# Designing a minibinder against MT3896

The target is the uncharacterized protein MT3896 from Mycobacterium tuberculosis.

Target sequence: MSEKVESKGLADAARDHLAAELARLRQRRDRLEVEVKNDRGMIGDHGDAAEAIQRADELAILGDRINELDRRLRTGPTPWSGSETLPGGTEVTLRFPDGEVVTMHVISVVEETPVGREAETLTARSPLGQALAGHQPGDTVTYSTPQGPNQVQLLAVKLPS

Starting binder sequence: SLERKLRRFFYKFYMRFGPVSPEVLERFEKVSIKTAEELIEFFKDYLSEGELRVFVRFLKEVL

Folding the sequences together gives this model.
Amino acid sequence: MSEKVESKGLADAARDHLAAELARLRQRRDRLEVEVKNDRGMIGDHGDAAEAIQRADELAILGDRINELDRRLRTGPTPWSGSETLPGGTEVTLRFPDGEVVTMHVISVVEETPVGREAETLTARSPLGQALAGHQPGDTVTYSTPQGPNQVQLLAVKLPS
Amino acid sequence: SLERKLRRFFYKFYMRFGPVSPEVLERFEKVSIKTAEELIEFFKDYLSEGELRVFVRFLKEVL
């Protein structure tokens, strides 16, 4: 359901992102389980045993991650990173305390920042990006900085289509 | 002062482009950074090459 990008998107987008990530992790787990079963049939004795141990360790870590995401999805939104971030491609319009209004483009990693648009770019996992997740236009967003709490006003959100 | 401007720049970068670990923030609070070159040198060990390029580009825009 992607009809109302402007008014309702952040919390619903965060849930959709969580569900999509869970689905991807489950698919990766299913593939890796086959590899681990194959490794057990070959237990015994070779340098390849180190790779088998590494795959088993990866499977365990992945299982723990899946369980954590599944729990969060069942209990509703909780304050946890990674699953409650703005989707890449989102545009947010912010009013800063000095009155400046900036429309920022949300990216996933710093390296995606277009040359010459650094002042108009925001990563989803940054402190500001994380603070904006789950908010709606009209909200005043309080976030912590190393210099103390600060505020911005969220004026508009445009989710990627 | 230039040092104060450089520290303000870093916090702006951090808020928009993070995360940077709390350990790096603690170390940054303890060092003296008097020039843009010293700022860049401090963060070389904590940023990827691509991240550092964006850091430098943004620093030049602000200063």

All structures and mutation effects described here are computed predictions, not measurements.

## 1. M15L+V54T

Would M15L+V54T make the starting design worse at binding the target, or better? Worse, by prediction, so the start remains the baseline. L15 keeps the backbone hydrogen bonds to target S126 and L128 but trades contact with T145 for L128. T54 still meets target V110 but loses T113, and the binder shifts. Either mutation could be responsible.

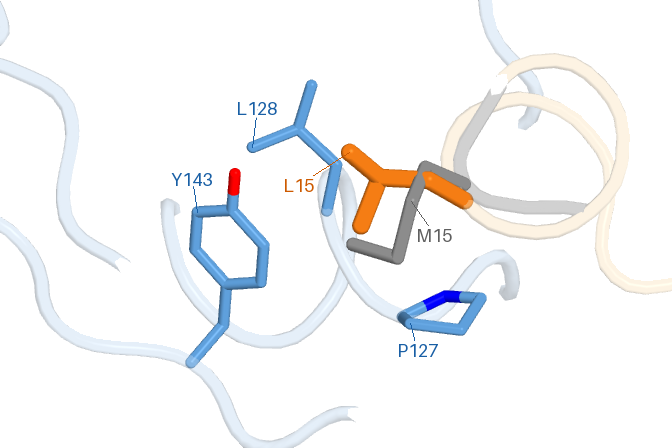
M15L beside target P127, L128 and Y143, with the old side chain gray, the new one orange and target residues blue. Each close-up shows one of several predicted models, with close polar atoms joined by dashes; the text goes by what most predictions agree on, which may be fewer bonds.

## 2. M15Y+R16Y+V54H

Does M15Y+R16Y+V54H hold the target more firmly than the baseline does? No, it is predicted to hold far less firmly. In the baseline, binder residues 15 and 16 hydrogen-bond through their backbones to target T123, S126 and L128, while V54 covers target V110 and T113. Three new rings may crowd these sites, but the design cannot be placed reliably.

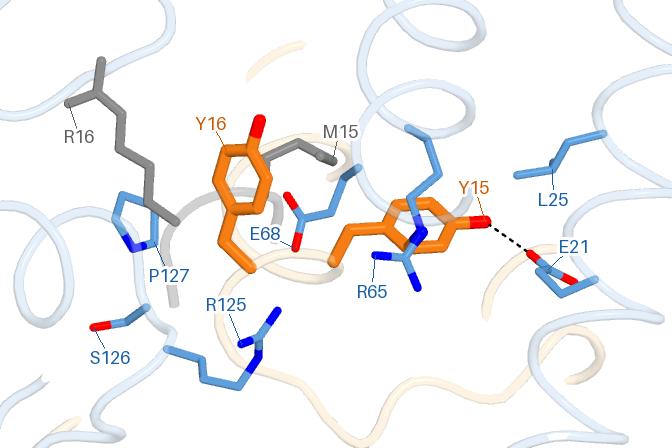
R16Y and M15Y, with target residues including R125, S126 and P127.

## 3. R16Q+E51N+F58K

What happens to binding with R16Q+E51N+F58K? It is predicted to fall sharply. In the baseline, R16 lies against target M104 and L122, E51 against V110, and F58 against E118 and A119. The polar replacements may cover these surfaces poorly, though there is no dependable structure to check.

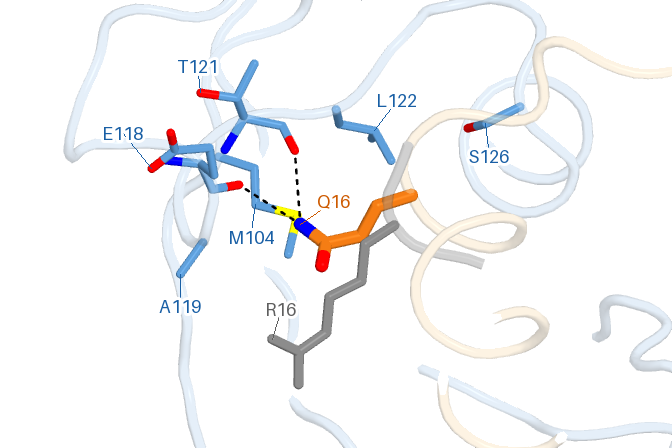
R16Q, with target M104, A119, L122 and S126.

## 4. Y14L+M15Y

What would you anticipate from Y14L+M15Y? A large decline in predicted binding. The baseline's Y14 rests on target P127 and P146, and its M15 fits among target P127, Y143 and T145. Losing a ring against the prolines or adding one next door could each hurt, but the new arrangement is uncertain.

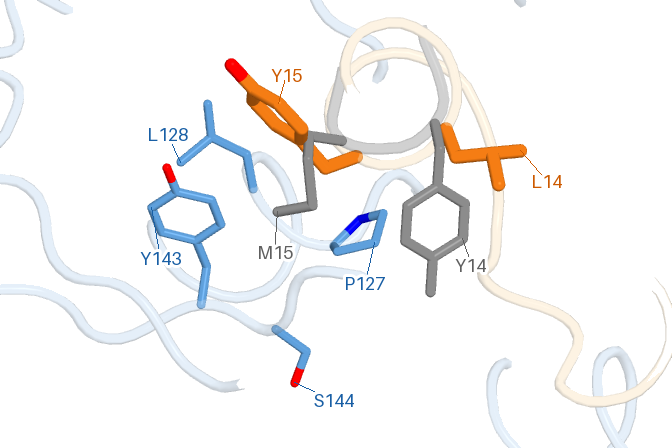
M15Y and Y14L, with target P127, L128, Y143 and S144.

## 5. M15Q+P19D

Does M15Q+P19D make the binder stick better? No, modelled binding is much worse. Glutamine brings a polar amide to methionine's largely nonpolar site. Binder P19 has no stable target contact, but replacing it may loosen its loop. With no trustworthy placement, the cause stays open.

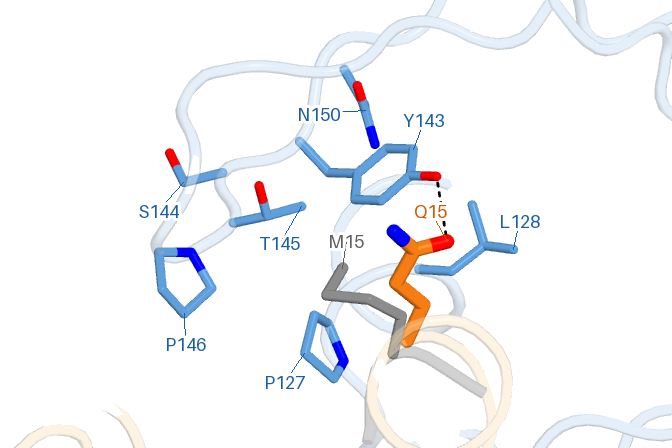
M15Q, with target P127, L128, Y143 and T145.

## 6. Y11T+G18T+L25I

How does Y11T+G18T+L25I compare with the baseline in affinity? It is predicted to match closely, and the baseline stays. T11 gives up target P146 but hydrogen-bonds to Q147, while I25 settles against P146, which leucine only grazes. Binder residue 18 remains peripheral. Contacts elsewhere come and go, so gains and losses may cancel.

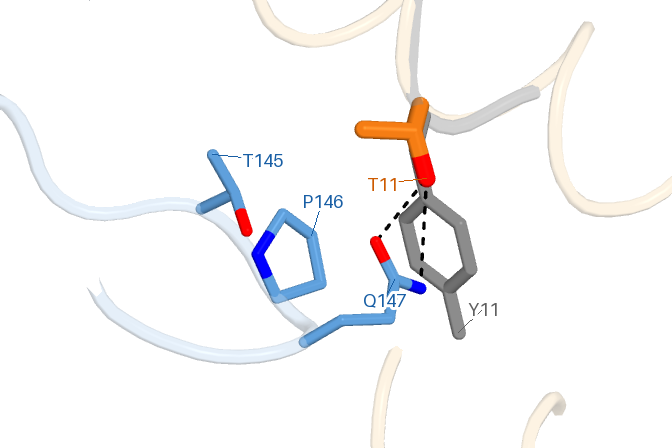
Y11T, with target T145, P146 and Q147.

## 7. E61F

Would E61F weaken this binder's hold on the target or strengthen it? It is predicted to weaken it. The mutation removes a negative charge near target E118 and lays a ring against G116 and E118. That looks helpful, so these contacts do not explain the decline. New contacts around binder residues 19 to 24 suggest that the bulky ring alters how the binder sits.

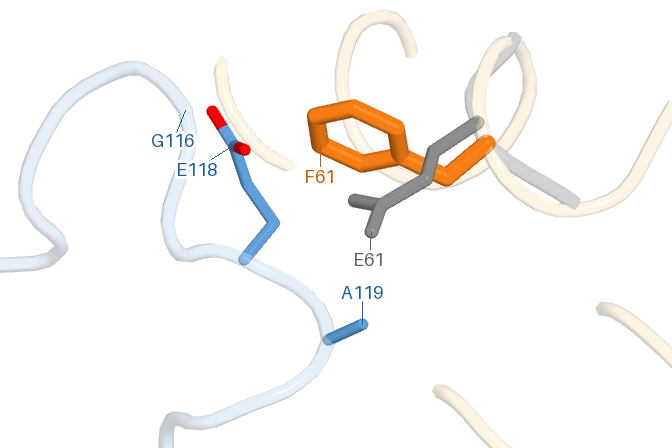
E61F, with target G116, E118 and A119.

## 8. Y11Q

Does Y11Q leave the target more firmly bound? No, computed binding is weaker. Tyrosine lies against target P146 and Q147, whereas glutamine offers only a hydrogen bond to Q147. The lost proline contact may matter, since in design 6 another binder residue takes it up.

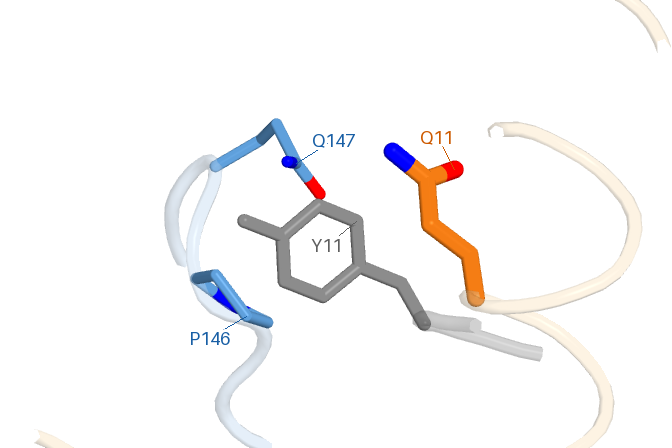
Y11Q, with target P146 and Q147.

## 9. M15F+P19E+E61A

What happens to binding with M15F+P19E+E61A? It is expected to go down. F15 keeps methionine's contacts and reaches target P146, but binder Y14 loses that proline and Y11 loses target Q147. E19 forms a salt bridge with target R125 while approaching the target's like-charged E21, and A61 removes a charge near target E118. No mutation's effect is isolated.

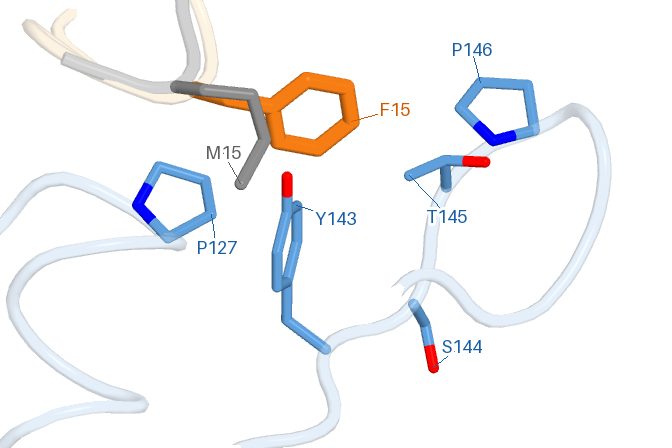
M15F, with target P127, Y143, T145 and P146.

## 10. M15F+V31I

What would you expect from M15F+V31I? A decline in predicted binding. Binder residue 31 has no lasting target contact in either form. F15 leaves target Y143 for S144 and P146, and the binder moves. Its Y11 and Y14 lose the same contacts as in design 9, suggesting that phenylalanine displaces its neighbors.

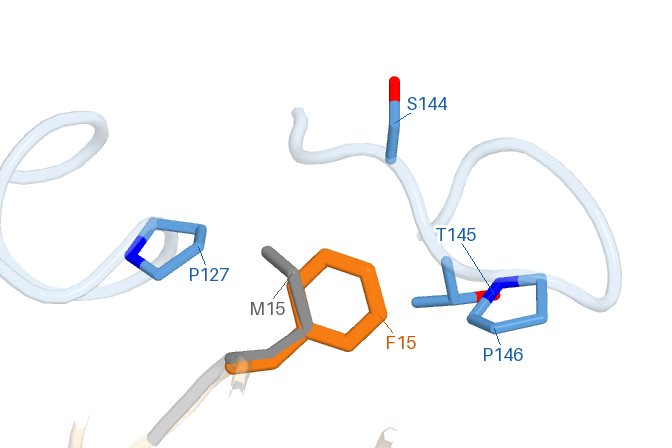
M15F, with target P127, S144, T145 and P146.

## 11. R57N

Does R57N help the binder stick? No, it worsens modelled binding. Arginine hydrogen-bonds to the backbone of target T113, lies along V115 and forms a salt bridge with E118. Asparagine reaches only E118, with a hydrogen bond replacing the salt bridge. This target loop probably favors arginine's length and positive charge.

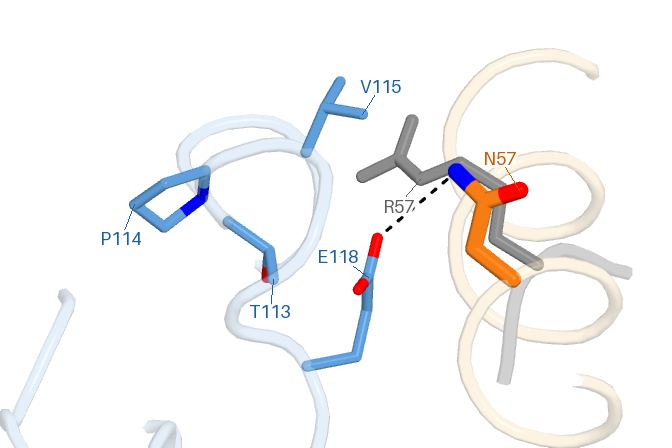
R57N, with target T113, V115 and E118.

## 12. E61A

How does E61A compare with the baseline? It comes out ahead in predicted affinity and becomes the new baseline. Alanine only brushes target E118, so the benefit probably comes from ending the repulsion between two glutamates without adding the bulk of phenylalanine. In design 9, the accompanying mutations apparently outweigh this gain.

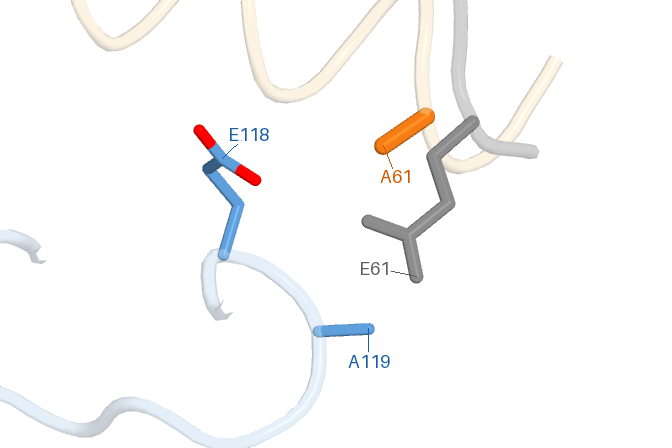
E61A, with target E118 and A119.

## 13. M15A+F17Y

Would adding M15A+F17Y leave the binder worse at holding the target, or better? Better, by prediction, and both mutations join E61A in the baseline. A15 loses target P127 and T145 but keeps Y143 and the backbone bonds to S126 and L128. Y17 holds its ring against target V110, T113 and T121 and adds a hydrogen bond to the E118 backbone. The new hydroxyl, the smaller residue 15 or both may help.

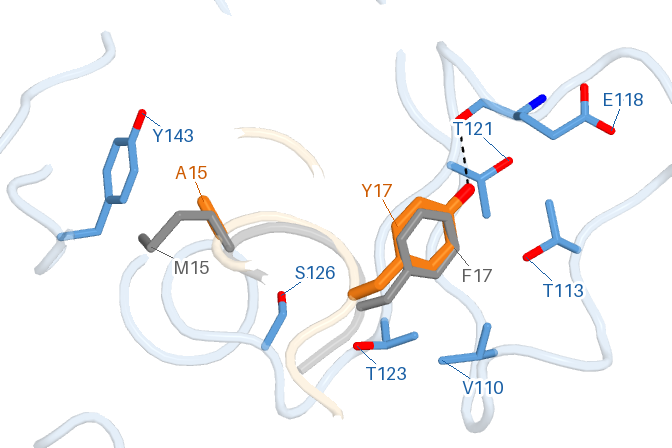
F17Y and M15A, with target V110, T113, E118, T121 and Y143.

## 14. R16L+P19A+E51Q

Does R16L+P19A+E51Q grip the target more firmly than this baseline? Yes, the predicted grip is firmer, and all three carry forward. L16 exchanges arginine's hydrogen bond to target A119 for nonpolar contact, and it probably suits the greasy M104 and L122 nearby. Q51 stays against target V110 without a like charge beside E111. A19 remains free of stable contact, while binder Y17 gains a hydrogen bond to the target's T121 backbone. The contributions cannot be separated.

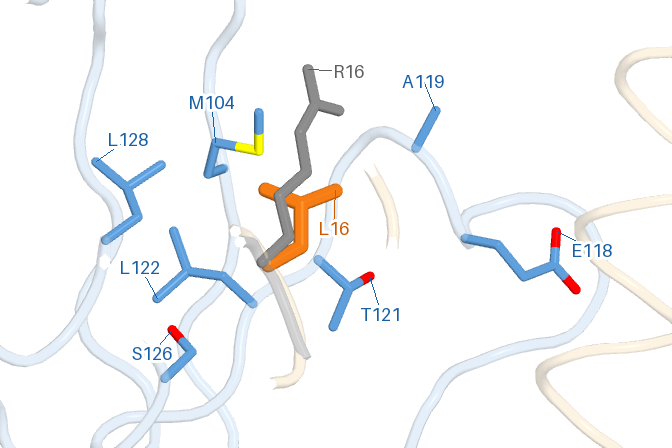
R16L, with target M104, A119 and L122.

## 15. Y11S+Y17T

What happens to binding with Y11S+Y17T? It is predicted to stay about level, so the baseline stands. S11 makes only a hydrogen bond to target Q147, while binder F10 takes up target P146. T17 retains just target V110 and loses tyrosine's hydrogen bonds. The contacts do not explain why so much loss is tolerated.

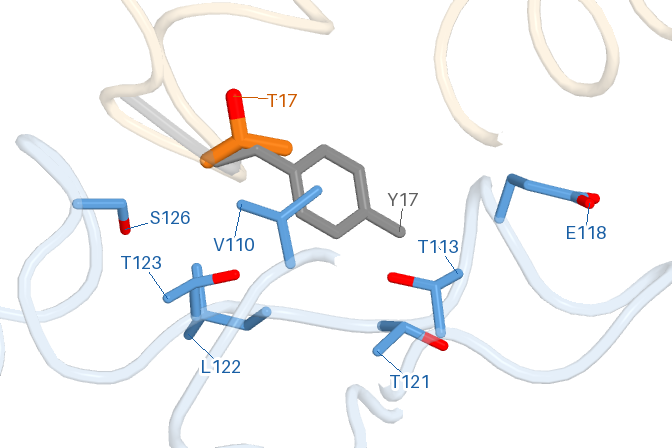
Y17T, with target V110, T113, E118 and T121.

## What this target wants from a binder

The best design carries M15A+R16L+F17Y+P19A+E51Q+E61A. It is predicted to bind far better than the start, with a confidently modelled interface.

Final sequence: SLERKLRRFFYKFYALYGAVSPEVLERFEKVSIKTAEELIEFFKDYLSEGQLRVFVRFLKAVL

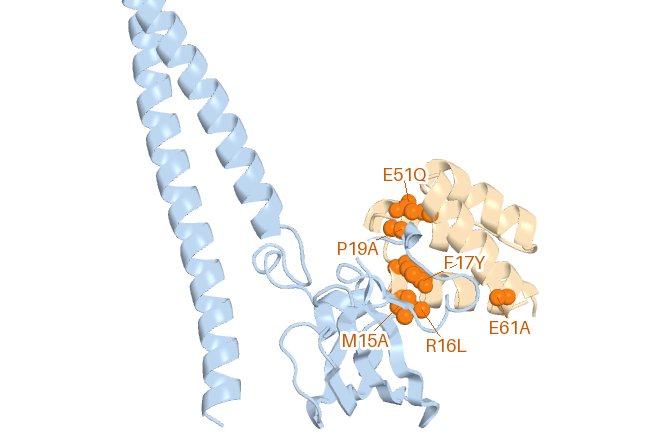
The final complex, with the target pale blue, the binder pale orange and side chains that differ from the start as orange spheres.

The predictions favor an interface centered on binder residues 15 to 17, whose backbones hydrogen-bond to target T123, S126 and L128. The preferred combination has a small alanine at 15, a nonpolar leucine at 16 against target M104 and L122, and tyrosine at 17, although threonine is tolerated there alongside Y11S. Every design with leucine, glutamine or an aromatic residue at 15 fares worse, always in company with other mutations.

Near the target's acidic E111 and E118, the predictions favor arginine at binder position 57, a small neutral residue at 61 and possibly a neutral one at 51. They argue against glutamate or a bulky ring at 61.

They also appear to favor keeping target P146 covered, as binder Y11, Y14 and L25 do. Binder Y14, V54 and F58 seem worth retaining for their nonpolar contacts, though that evidence comes only from combined mutations.